Researcher: The target is the HTH-type transcriptional repressor YtrA: MIQIDPRSSTPIYEQIIQQMKELCLKGIMKPGDKLPSVRELATIIIANPNTVSKAYKELEREGIIETLRGRGTYISENAKTTLVEGKMTMIKEQLKQLIIDAHYAGVELEKLHEWIKEISADVKGGKKND

The starting antibody Fv, with heavy (HC) and light (LC) chains each numbered sequentially, is: VH: QVQLQESGPGLVKPSETLSLTCTVSGFSVSFNDWHWVRQAPGKGLEWLGVIGAGGSTNYNTPFTSRLTISVDTSKNQFSLKLSSVTAADTAVYYCARERRGGQLHWGQGTLVTVSS VL: EIVLTQSPDFQSVTPKEKVTITCRASQSIDNDLHWYQQKPDQSPKLLIKHASTLASGIPSRFSGSGSGTDFTLTINSLEAEDAATYYCQQLENDLITFGQGTKLEIK

Predicted complex (target, then binder):
């Protein structure tokens, strides 16, 4: 489920965070699912326990996982909602940057609207193509 | 959705080792805690033990000398071995997935009969 | 080890009546007590989690209450399909124990 690429420029703890979020977004990990302990995951993926601990602390800070005393660490009830909201914010920031770039390239707002319509149609049409 | 399926011989001779495998689909066996529970005919539920990610185990006290639970991440399976069986070990054996707070999601169960 | 003691062991009941099953823990387990229904030749089915939270798909005639050491499963207006054996279960420090079971039969 989680596979670490030590040759990647992405730090290992960040790879853990991103892959855990993706599992939650895809619905593979659901609210109430139990995670390995820090030591267990470190053994499975062959990583330093401190690196895994850093990733778990960040996921908990973001509200994606929660630790219950005497029970373990679990996917939070609100994990998917939190991640979907975060993804919507990221999309809006990317759109803002795209609008800025379009301004410098001389692309007018009406042209952007035309492209949005075209791209939206292509995406829907692509789903129907064999 | 996660599915659990027990498999193994339905008949085991006294004094031999009972061996069962639980195949997990729709979820990685590397995550979560995984349990074995059994039920003798007409009797109540009896917890046998648990294995966590990374292979740490905890066994119910009466079984500590006879029970081994293991995990095979490459096959997405966890397994039970119970040595030196007698007729008292005849039961339906369930594998189960632990959920938040210790609630269990059960497999279908498999009957193992210990008989000459 | 935490021992769970159910009462009664067996009860013969009339449809539409209220049924109460108790589970007593030998030590406090806060609300970490779950209830299962098991019909003949079937796996146990989760009814109530965390003492009082109804599991998904379970009819509202089932309810649970209690905390600490004393827990109750209630069936308000018993249906014929509720004839089954009921178990309470806890997990503390990676150890699971079950109650001995309560068998309900229809008169």
């Amino acid at each position: 489920m989680i596979q670490i690429d030590p040759r990647s420029s992405t730090p290992i703890y960040e790879q853990i965070i991103q892959q855990m979020k993706e599992l939650c977004l895809k619905g593979i990990m659901k609210p109430g699912d139990k995670l390995p302990s820090v030591r267990e995951l470190a053994t499975i993926i062959i990583a330093n326990p401190n690196t895994v601990s850093k990733a778990y602390k960040e996921l908990e800070r973001e509200g994606i996982i929660e630790t219950l005393r005497g029970r373990g660490t679990y996917i939070s009830e609100n994990a998917k909602t939190t991640l979907v909201e975060g993804k919507m914010t990221m999309i809006k920031e990317q759109l803002k940057q795209l609008i800025i770039d379009a301004h410098y390239a001389g692309v007018e707002l009406e042209k952007l609207h035309e492209w949005i319509k075209e791209i939206s149609a292509d995406v829907k049409g692509g789903k129907k193509n064999d | 959705q996660v599915q659990l399926q027990e498999s193994g011989p339905g008949l085991v001779k006294p004094s031999e080792t009972l061996s069962l495998t639980c195949t997990v689909s729709g979820f990685s066996v590397s995550f979560n805690d995984w349990h074995w529970v059994r039920q003798a005919p007409g009797k109540g539920l009896e917890w046998l033990g648990v294995i966590g990610a990374g292979g740490s185990t905890n066994y119910n006290t009466p079984f500590t000398s006879r029970l081994t639970i293991s995990v095979d991440t490459s096959k997405n399976q966890f397994s039970l071995k119970l040595s030196s069986v007698t007729a008292a070990d005849t039961a339906v054996y369930y594998c189960a997935r632990e959920r938040r707070g210790g609630q269990l999601h059960w497999g279908q169960g498999t009957l193992v009969t210990v008989s000459s | 080890e935490i021992v769970l003691t159910q009462s009664p062991d067996f009860q013969s009941v009339t449809p539409k009546e209220k049924v109460t099953i108790t589970c007593r823990a030998s030590q406090s387990i806060d609300n970490d007590l779950h209830w299962y229904q098991q019909k003949p030749d079937q796996s146990p089915k989760l009814l109530i989690k965390h003492a009082s939270t109804l599991a998904s798909g379970i009819p509202s005639r089932f309810s649970g209450s209690g905390s600490g050491t004393d827990f109750t499963l209630t069936i308000n207006s018993l249906e014929a399909e509720d004839a089954a054996t009921y178990y309470c279960q806890q997990l503390e420090n990676d150890l699971i124990t079950f109650g001995q079971g309560t068998k309900l039969e229809i008169k």

Modeller: All structures and shifts in binding here are computed predictions, and none has been checked by measurement.

Researcher: What does the first trial, HC p.Ser28Pro with LC p.Ile29Val, do?

Modeller: The design is more likely to bind, by the model, and both edits enter the parent sequence. HC Pro28 rests against target Met1, as serine did. LC Val29 makes a backbone hydrogen bond to target Arg71, where isoleucine had no lasting contact. Elsewhere, a backbone bond forms between LC Asn93 and target Gly70, while that between HC Asn32 and target Lys34 disappears. Neither edit can be credited alone.

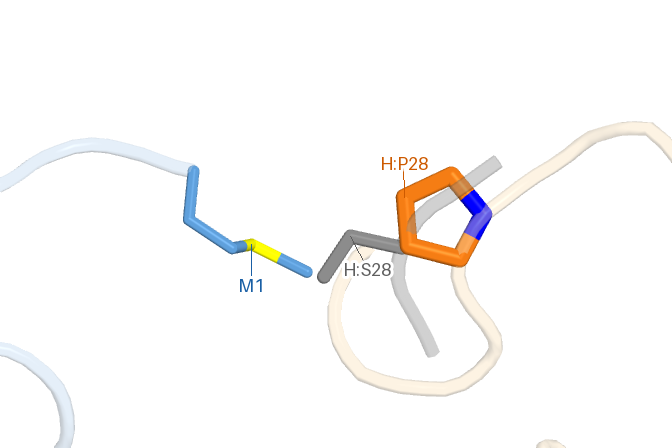
HC p.Ser28Pro beside target Met1, with the old side chain gray, the new one orange and the target's residues blue. Each close-up shows one of several predicted models, with close polar atoms joined by dashes; only those that persist from model to model count as bonds in the text.

Researcher: How about HC p.Gly54Ala with LC p.Leu91Asn?

Modeller: Predicted binding is about as likely as before, so the parent sequence stays. HC Ala54 settles against target Glu40 and Thr43, where glycine only grazed the surface, but LC Asn91 lacks leucine's backbone hydrogen bond to target Arg71. The effects may cancel, or both may be small.

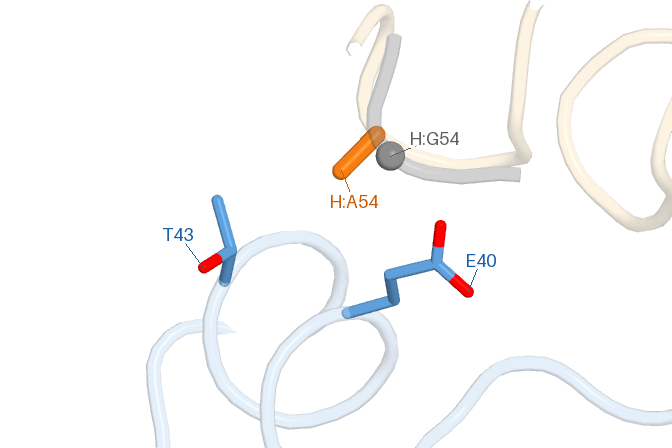
HC p.Gly54Ala with target Glu40 and Thr43.

Researcher: And HC p.Phe27Asn together with HC p.Arg100Met?

Modeller: The model sees little difference, and neither is kept. HC Asn27 trades the ring's packing on target Met29 and Asp33 for a hydrogen bond to that aspartate. HC Met100 still lies against target Gly32, Leu68 and Tyr74, but loses arginine's backbone bond to that glycine and its salt bridge to target Glu66.

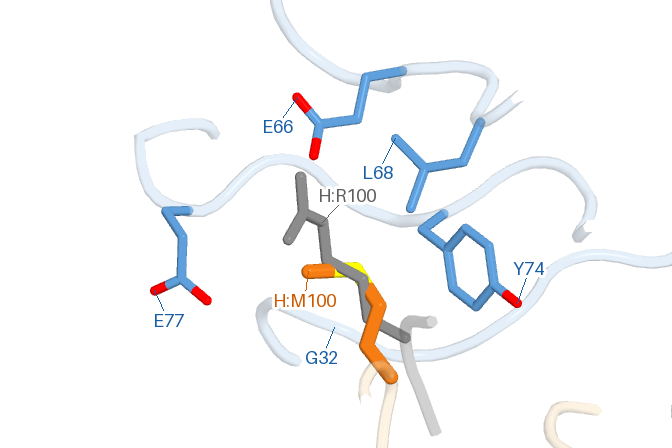
HC p.Arg100Met among target Gly32, Glu66, Leu68, Tyr74 and Glu77.

Researcher: What happens with LC p.Glu92Asp?

Modeller: Binding becomes more likely in the prediction, and the edit joins the parent sequence. Either acid forms a salt bridge with target Arg71, though the shorter aspartate may hold it with less flexibility. HC Phe27 also gains contact with target Met1, while LC Val29 loses its bond to target Arg71.

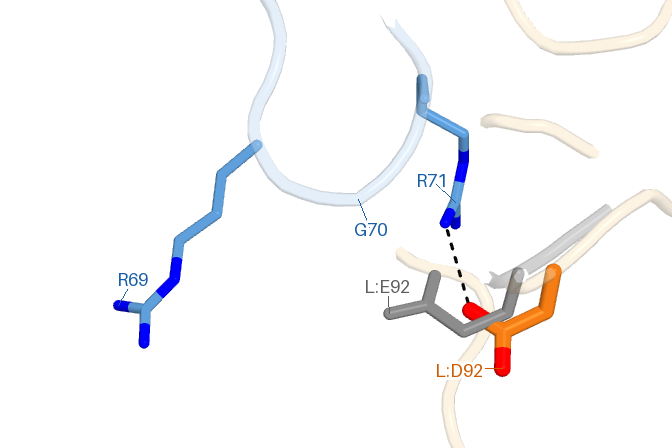
LC p.Glu92Asp near target Arg69, Gly70 and Arg71.

Researcher: What does HC p.Asp33Lys give?

Modeller: A design far less likely to bind, by the model, so it is dropped. HC Asp33 pairs with target Lys34, despite sitting near the like-charged target Glu40. The lysine variant cannot be placed reliably, but replacing that salt bridge with repulsion is a plausible cause.

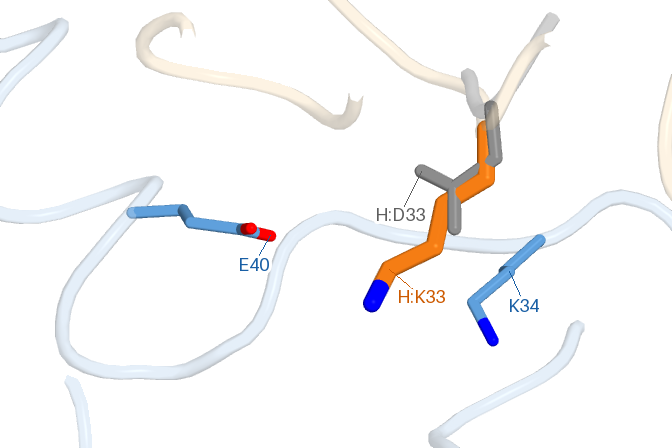
HC p.Asp33Lys with target Lys34 and Glu40.

Researcher: How does HC p.Gly54Gln fare?

Modeller: The modelled chance of binding falls sharply, and glycine stays. Glycine just brushes target Glu40, whereas glutamine presses on target Glu40 and Thr43, and HC Phe27 loses target Met1. Alanine reached the same residues in a neutral pair of edits, so glutamine's greater size may be the problem.

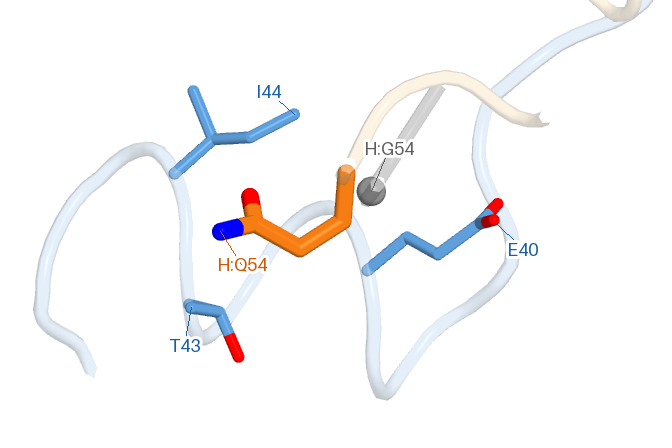
HC p.Gly54Gln beside target Glu40, Thr43 and Ile44.

Researcher: What about LC p.Leu91Asp?

Modeller: It is predicted to be far less likely to bind and is set aside. In this parent sequence, leucine only skims target Arg71, and the aspartate variant yields no dependable structure. Since the similarly sized asparagine was tolerated in a pair, the trouble may be extra negative charge beside LC Asp92.

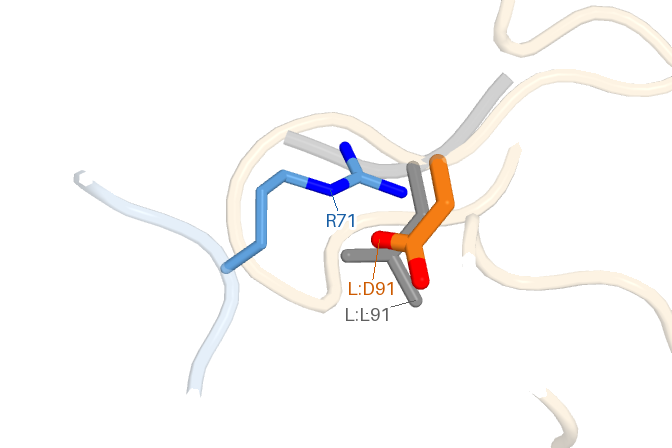
LC p.Leu91Asp with target Arg71.

Researcher: And HC p.Glu98Asp?

Modeller: By the model, binding is much less likely, so glutamate remains. HC Glu98 lies along target Lys34 and forms a salt bridge with it. The variant's contacts are uncertain, but an acid one carbon shorter may not reach the lysine.

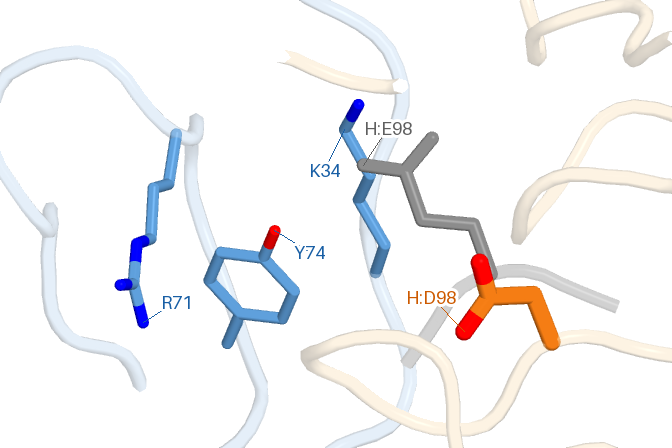
HC p.Glu98Asp near target Lys34, Arg71 and Tyr74.

Researcher: What comes of HC p.Phe27Val with HC p.Gly101Val?

Modeller: The pair makes predicted binding far less likely and is discarded. HC Phe27 covers target Met1 and Met29, whereas valine scarcely reaches target Ile28 and Met29. HC Gly101 only brushes target Tyr74, while its replacement leans on target Arg71. The salt bridge from HC Glu98 to target Lys34 also breaks. Either edit could be responsible.

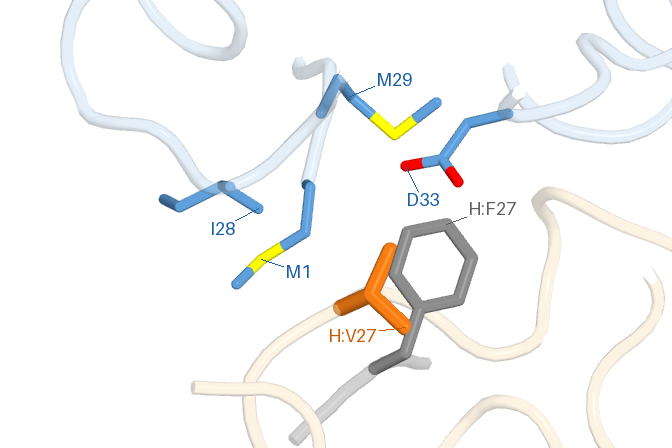
HC p.Phe27Val among target Met1, Ile28, Met29 and Asp33.

Researcher: How about HC p.Phe31Val with HC p.Arg99Ile?

Modeller: The model rates this far less likely to bind, and neither carries forward. HC Phe31 nestles among target Met1, Met29, Pro36 and Leu41. HC Arg99 bonds to the backbone of target Pro31 and pairs with target Asp33. No trustworthy arrangement emerges, but valine presumably fills less of the nonpolar patch, and isoleucine cannot supply arginine's polar contacts.

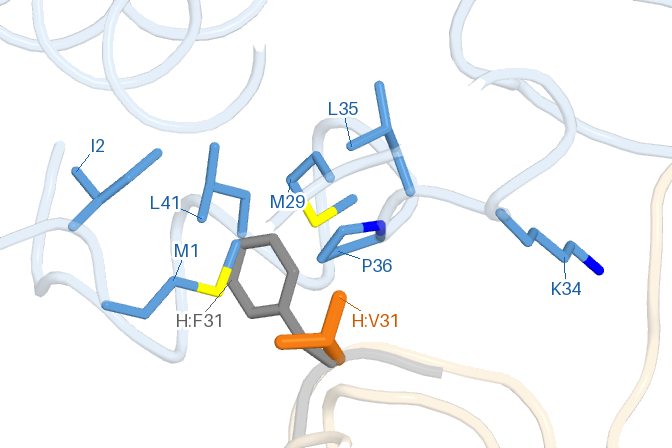
HC p.Phe31Val with target residues including Met1, Met29, Pro36 and Leu41.

Researcher: What does HC p.Arg100Glu do?

Modeller: It greatly lowers the computed likelihood of binding, so arginine stays. Glutamate keeps the backbone bond to target Gly32, but loses target Leu68 and the salt bridge to target Glu66, and sits near target Glu77. Methionine also lost that bridge in a neutral trial, which points to charge repulsion or lost packing here.

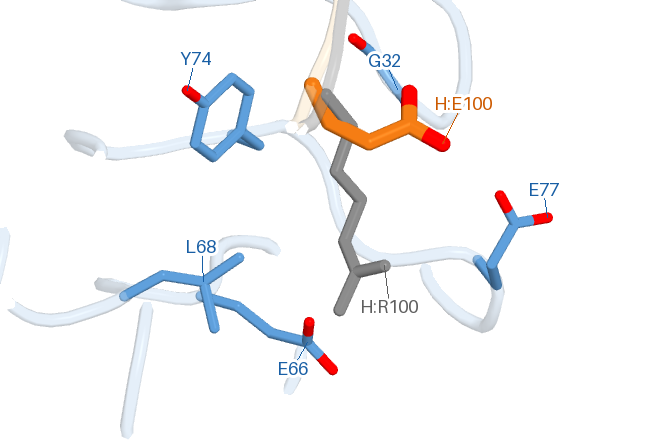
HC p.Arg100Glu among target Gly32, Glu66, Leu68, Tyr74 and Glu77.

Researcher: And HC p.Phe27Met?

Modeller: This design is much less likely to bind, by the model, and is not kept. The ring's packing on target Met1 and Met29 gives way to glancing contacts with target Ile28, Met29 and Asp33, and HC Phe31 loses target Leu41. Being nonpolar seems insufficient here. Asparagine, in its paired trial, may have compensated with its hydrogen bond.

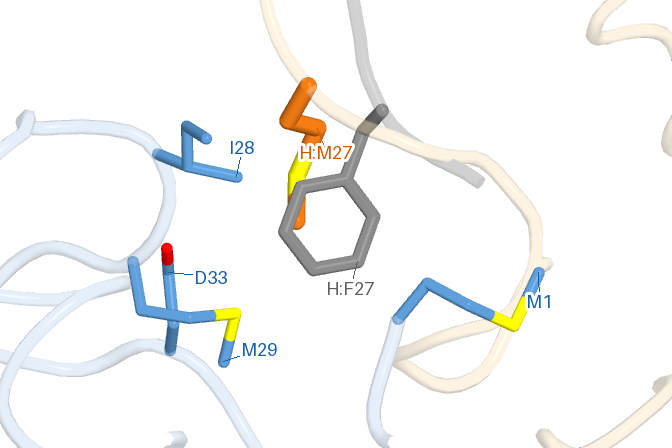
HC p.Phe27Met beside target Met1, Ile28, Met29 and Asp33.

Researcher: What happens with HC p.Asn32Gln and HC p.Gly101Arg?

Modeller: Predicted binding becomes far less likely, leaving the parent sequence unchanged. Both original residues hardly meet the target. HC Gln32 now bonds to the backbone of target Lys34, while HC Arg101 touches target Leu68 and makes a backbone hydrogen bond with target Tyr74. These added contacts do not explain the decline.

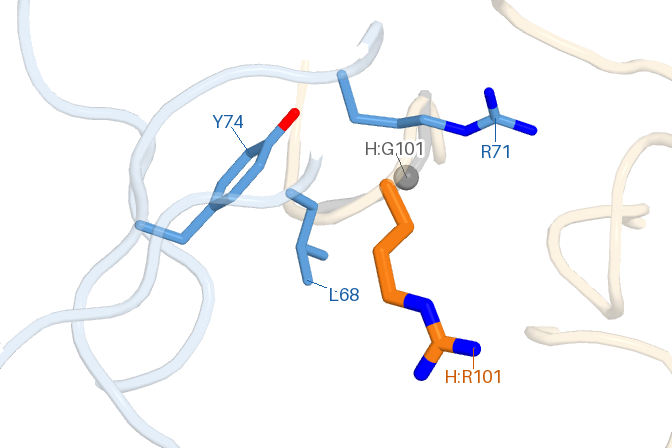
HC p.Gly101Arg with target Leu68, Arg71 and Tyr74.

Researcher: How does HC p.Phe31Ile with HC p.Glu98Gln turn out?

Modeller: Less likely to bind, by the model, so both are dropped. HC Ile31 keeps target Met1, Met29 and Pro36 but misses target Leu41. HC Gln98 still lies against target Lys34 and gains a hydrogen bond to target Tyr74, but being neutral it gives up the salt bridge. Either loss could matter.

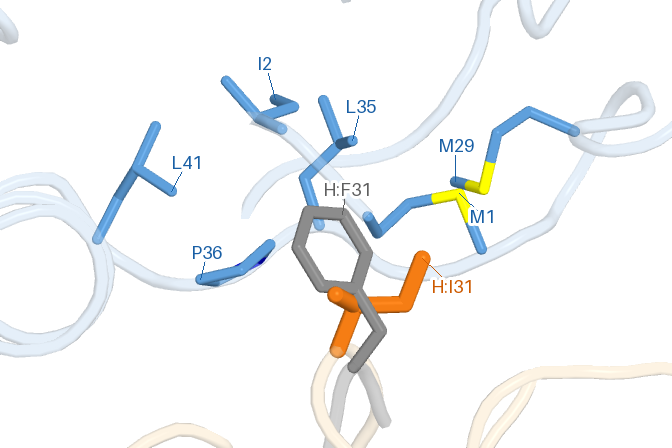
HC p.Phe31Ile with target residues including Met1, Met29, Pro36 and Leu41.

Researcher: What about HC p.Arg97Gln?

Modeller: The prediction makes binding less likely, and arginine is retained. Its salt bridge with target Asp33 goes, and glutamine finds no stable contact instead. This suggests that HC Arg99, which pairs with the same aspartate, cannot fully cover the loss.

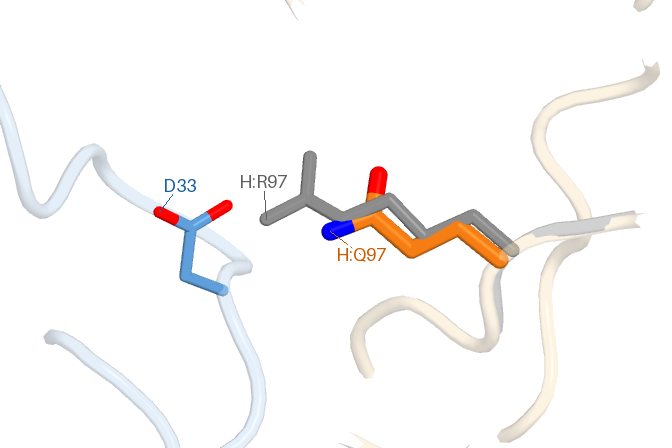
HC p.Arg97Gln with target Asp33.

Researcher: And HC p.Gly101Met?

Modeller: Modelled binding is far less likely, so glycine stays. Methionine lies against target Leu68 and Arg71, where glycine only grazed target Tyr74, and HC Phe27 loses target Met1. This trial isolates the position, and it agrees with the valine and arginine pairs. The loop may need glycine's small size or backbone freedom.

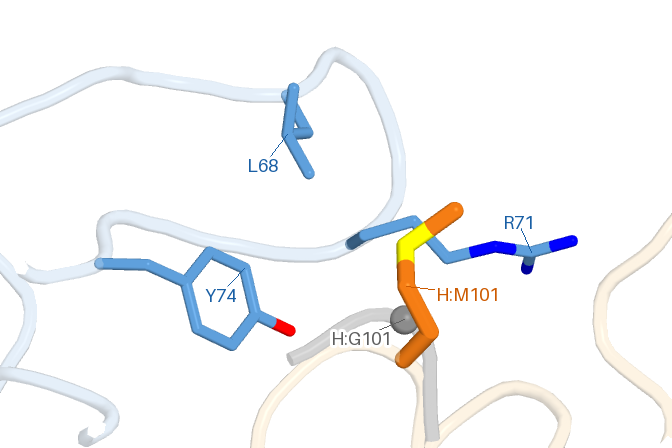
HC p.Gly101Met near target Leu68, Arg71 and Tyr74.

Researcher: What does LC p.Asp32Tyr do?

Modeller: It makes the design more likely to bind, by the model, and enters the parent sequence. Aspartate's salt bridge with target Arg71 is replaced by a ring lying against target Leu68 and Arg71. LC Asp30 now pairs with that arginine, LC Leu91 closes against it, and HC Ala53 gains a backbone hydrogen bond to target Glu40. The benefit may come from adding packing while a neighbour takes over the charge pairing.

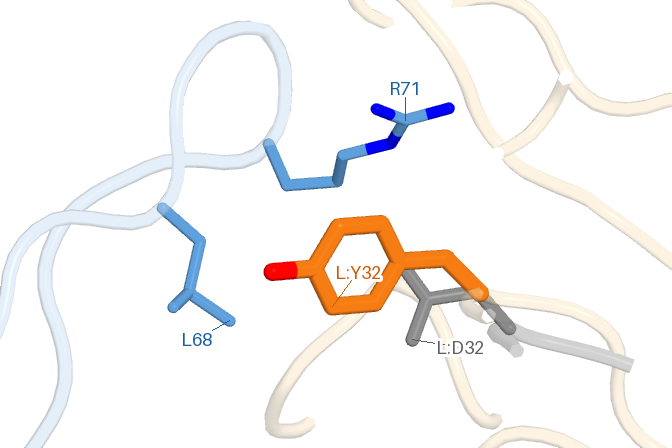
LC p.Asp32Tyr beside target Leu68 and Arg71.

Researcher: Which design is best overall?

Modeller: The one carrying HC p.Ser28Pro, LC p.Ile29Val, LC p.Asp32Tyr and LC p.Glu92Asp. By the model it is far more likely to bind than the start, and its interface is predicted with confidence: VH: QVQLQESGPGLVKPSETLSLTCTVSGFPVSFNDWHWVRQAPGKGLEWLGVIGAGGSTNYNTPFTSRLTISVDTSKNQFSLKLSSVTAADTAVYYCARERRGGQLHWGQGTLVTVSS VL: EIVLTQSPDFQSVTPKEKVTITCRASQSVDNYLHWYQQKPDQSPKLLIKHASTLASGIPSRFSGSGSGTDFTLTINSLEAEDAATYYCQQLDNDLITFGQGTKLEIK

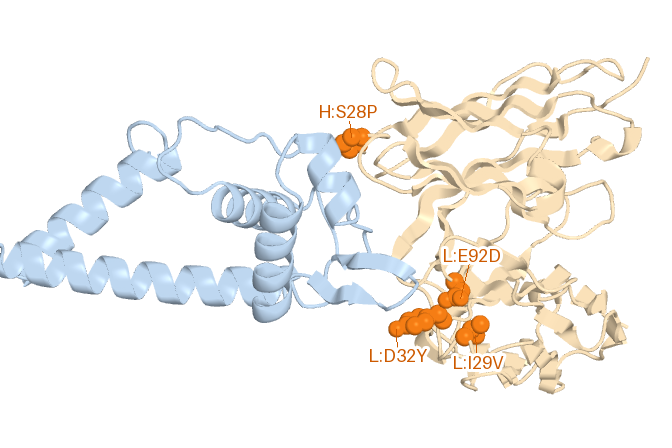
The whole final complex, with the target pale blue, the binder pale orange and side chains that differ from the start as orange spheres.

Researcher: So what does this target want from a binder?

Modeller: The predictions favor matched charges: HC Asp33 and HC Glu98 for target Lys34, HC Arg97 and HC Arg99 for target Asp33, and LC Asp30 and the short LC Asp92 for target Arg71. They also favor aromatic packing, with HC Phe27 and HC Phe31 on the patch around target Met1 and Met29, and LC Tyr32 against target Leu68 and Arg71. HC Arg100 suits the surface around target Glu66 and Tyr74, though methionine may serve. Support for HC Phe31 and HC Arg99 comes only from contacts and paired edits, and for LC Asp30 from contacts alone.

They disfavor reversing the charge of HC Asp33 or HC Arg100, shortening HC Glu98, neutralizing HC Arg97, swapping HC Phe27 for methionine, and putting an acid in place of LC Leu91. HC Gly54 appears best kept small and HC Gly101 left as glycine, since bulky replacements add contacts yet make predicted binding much less likely.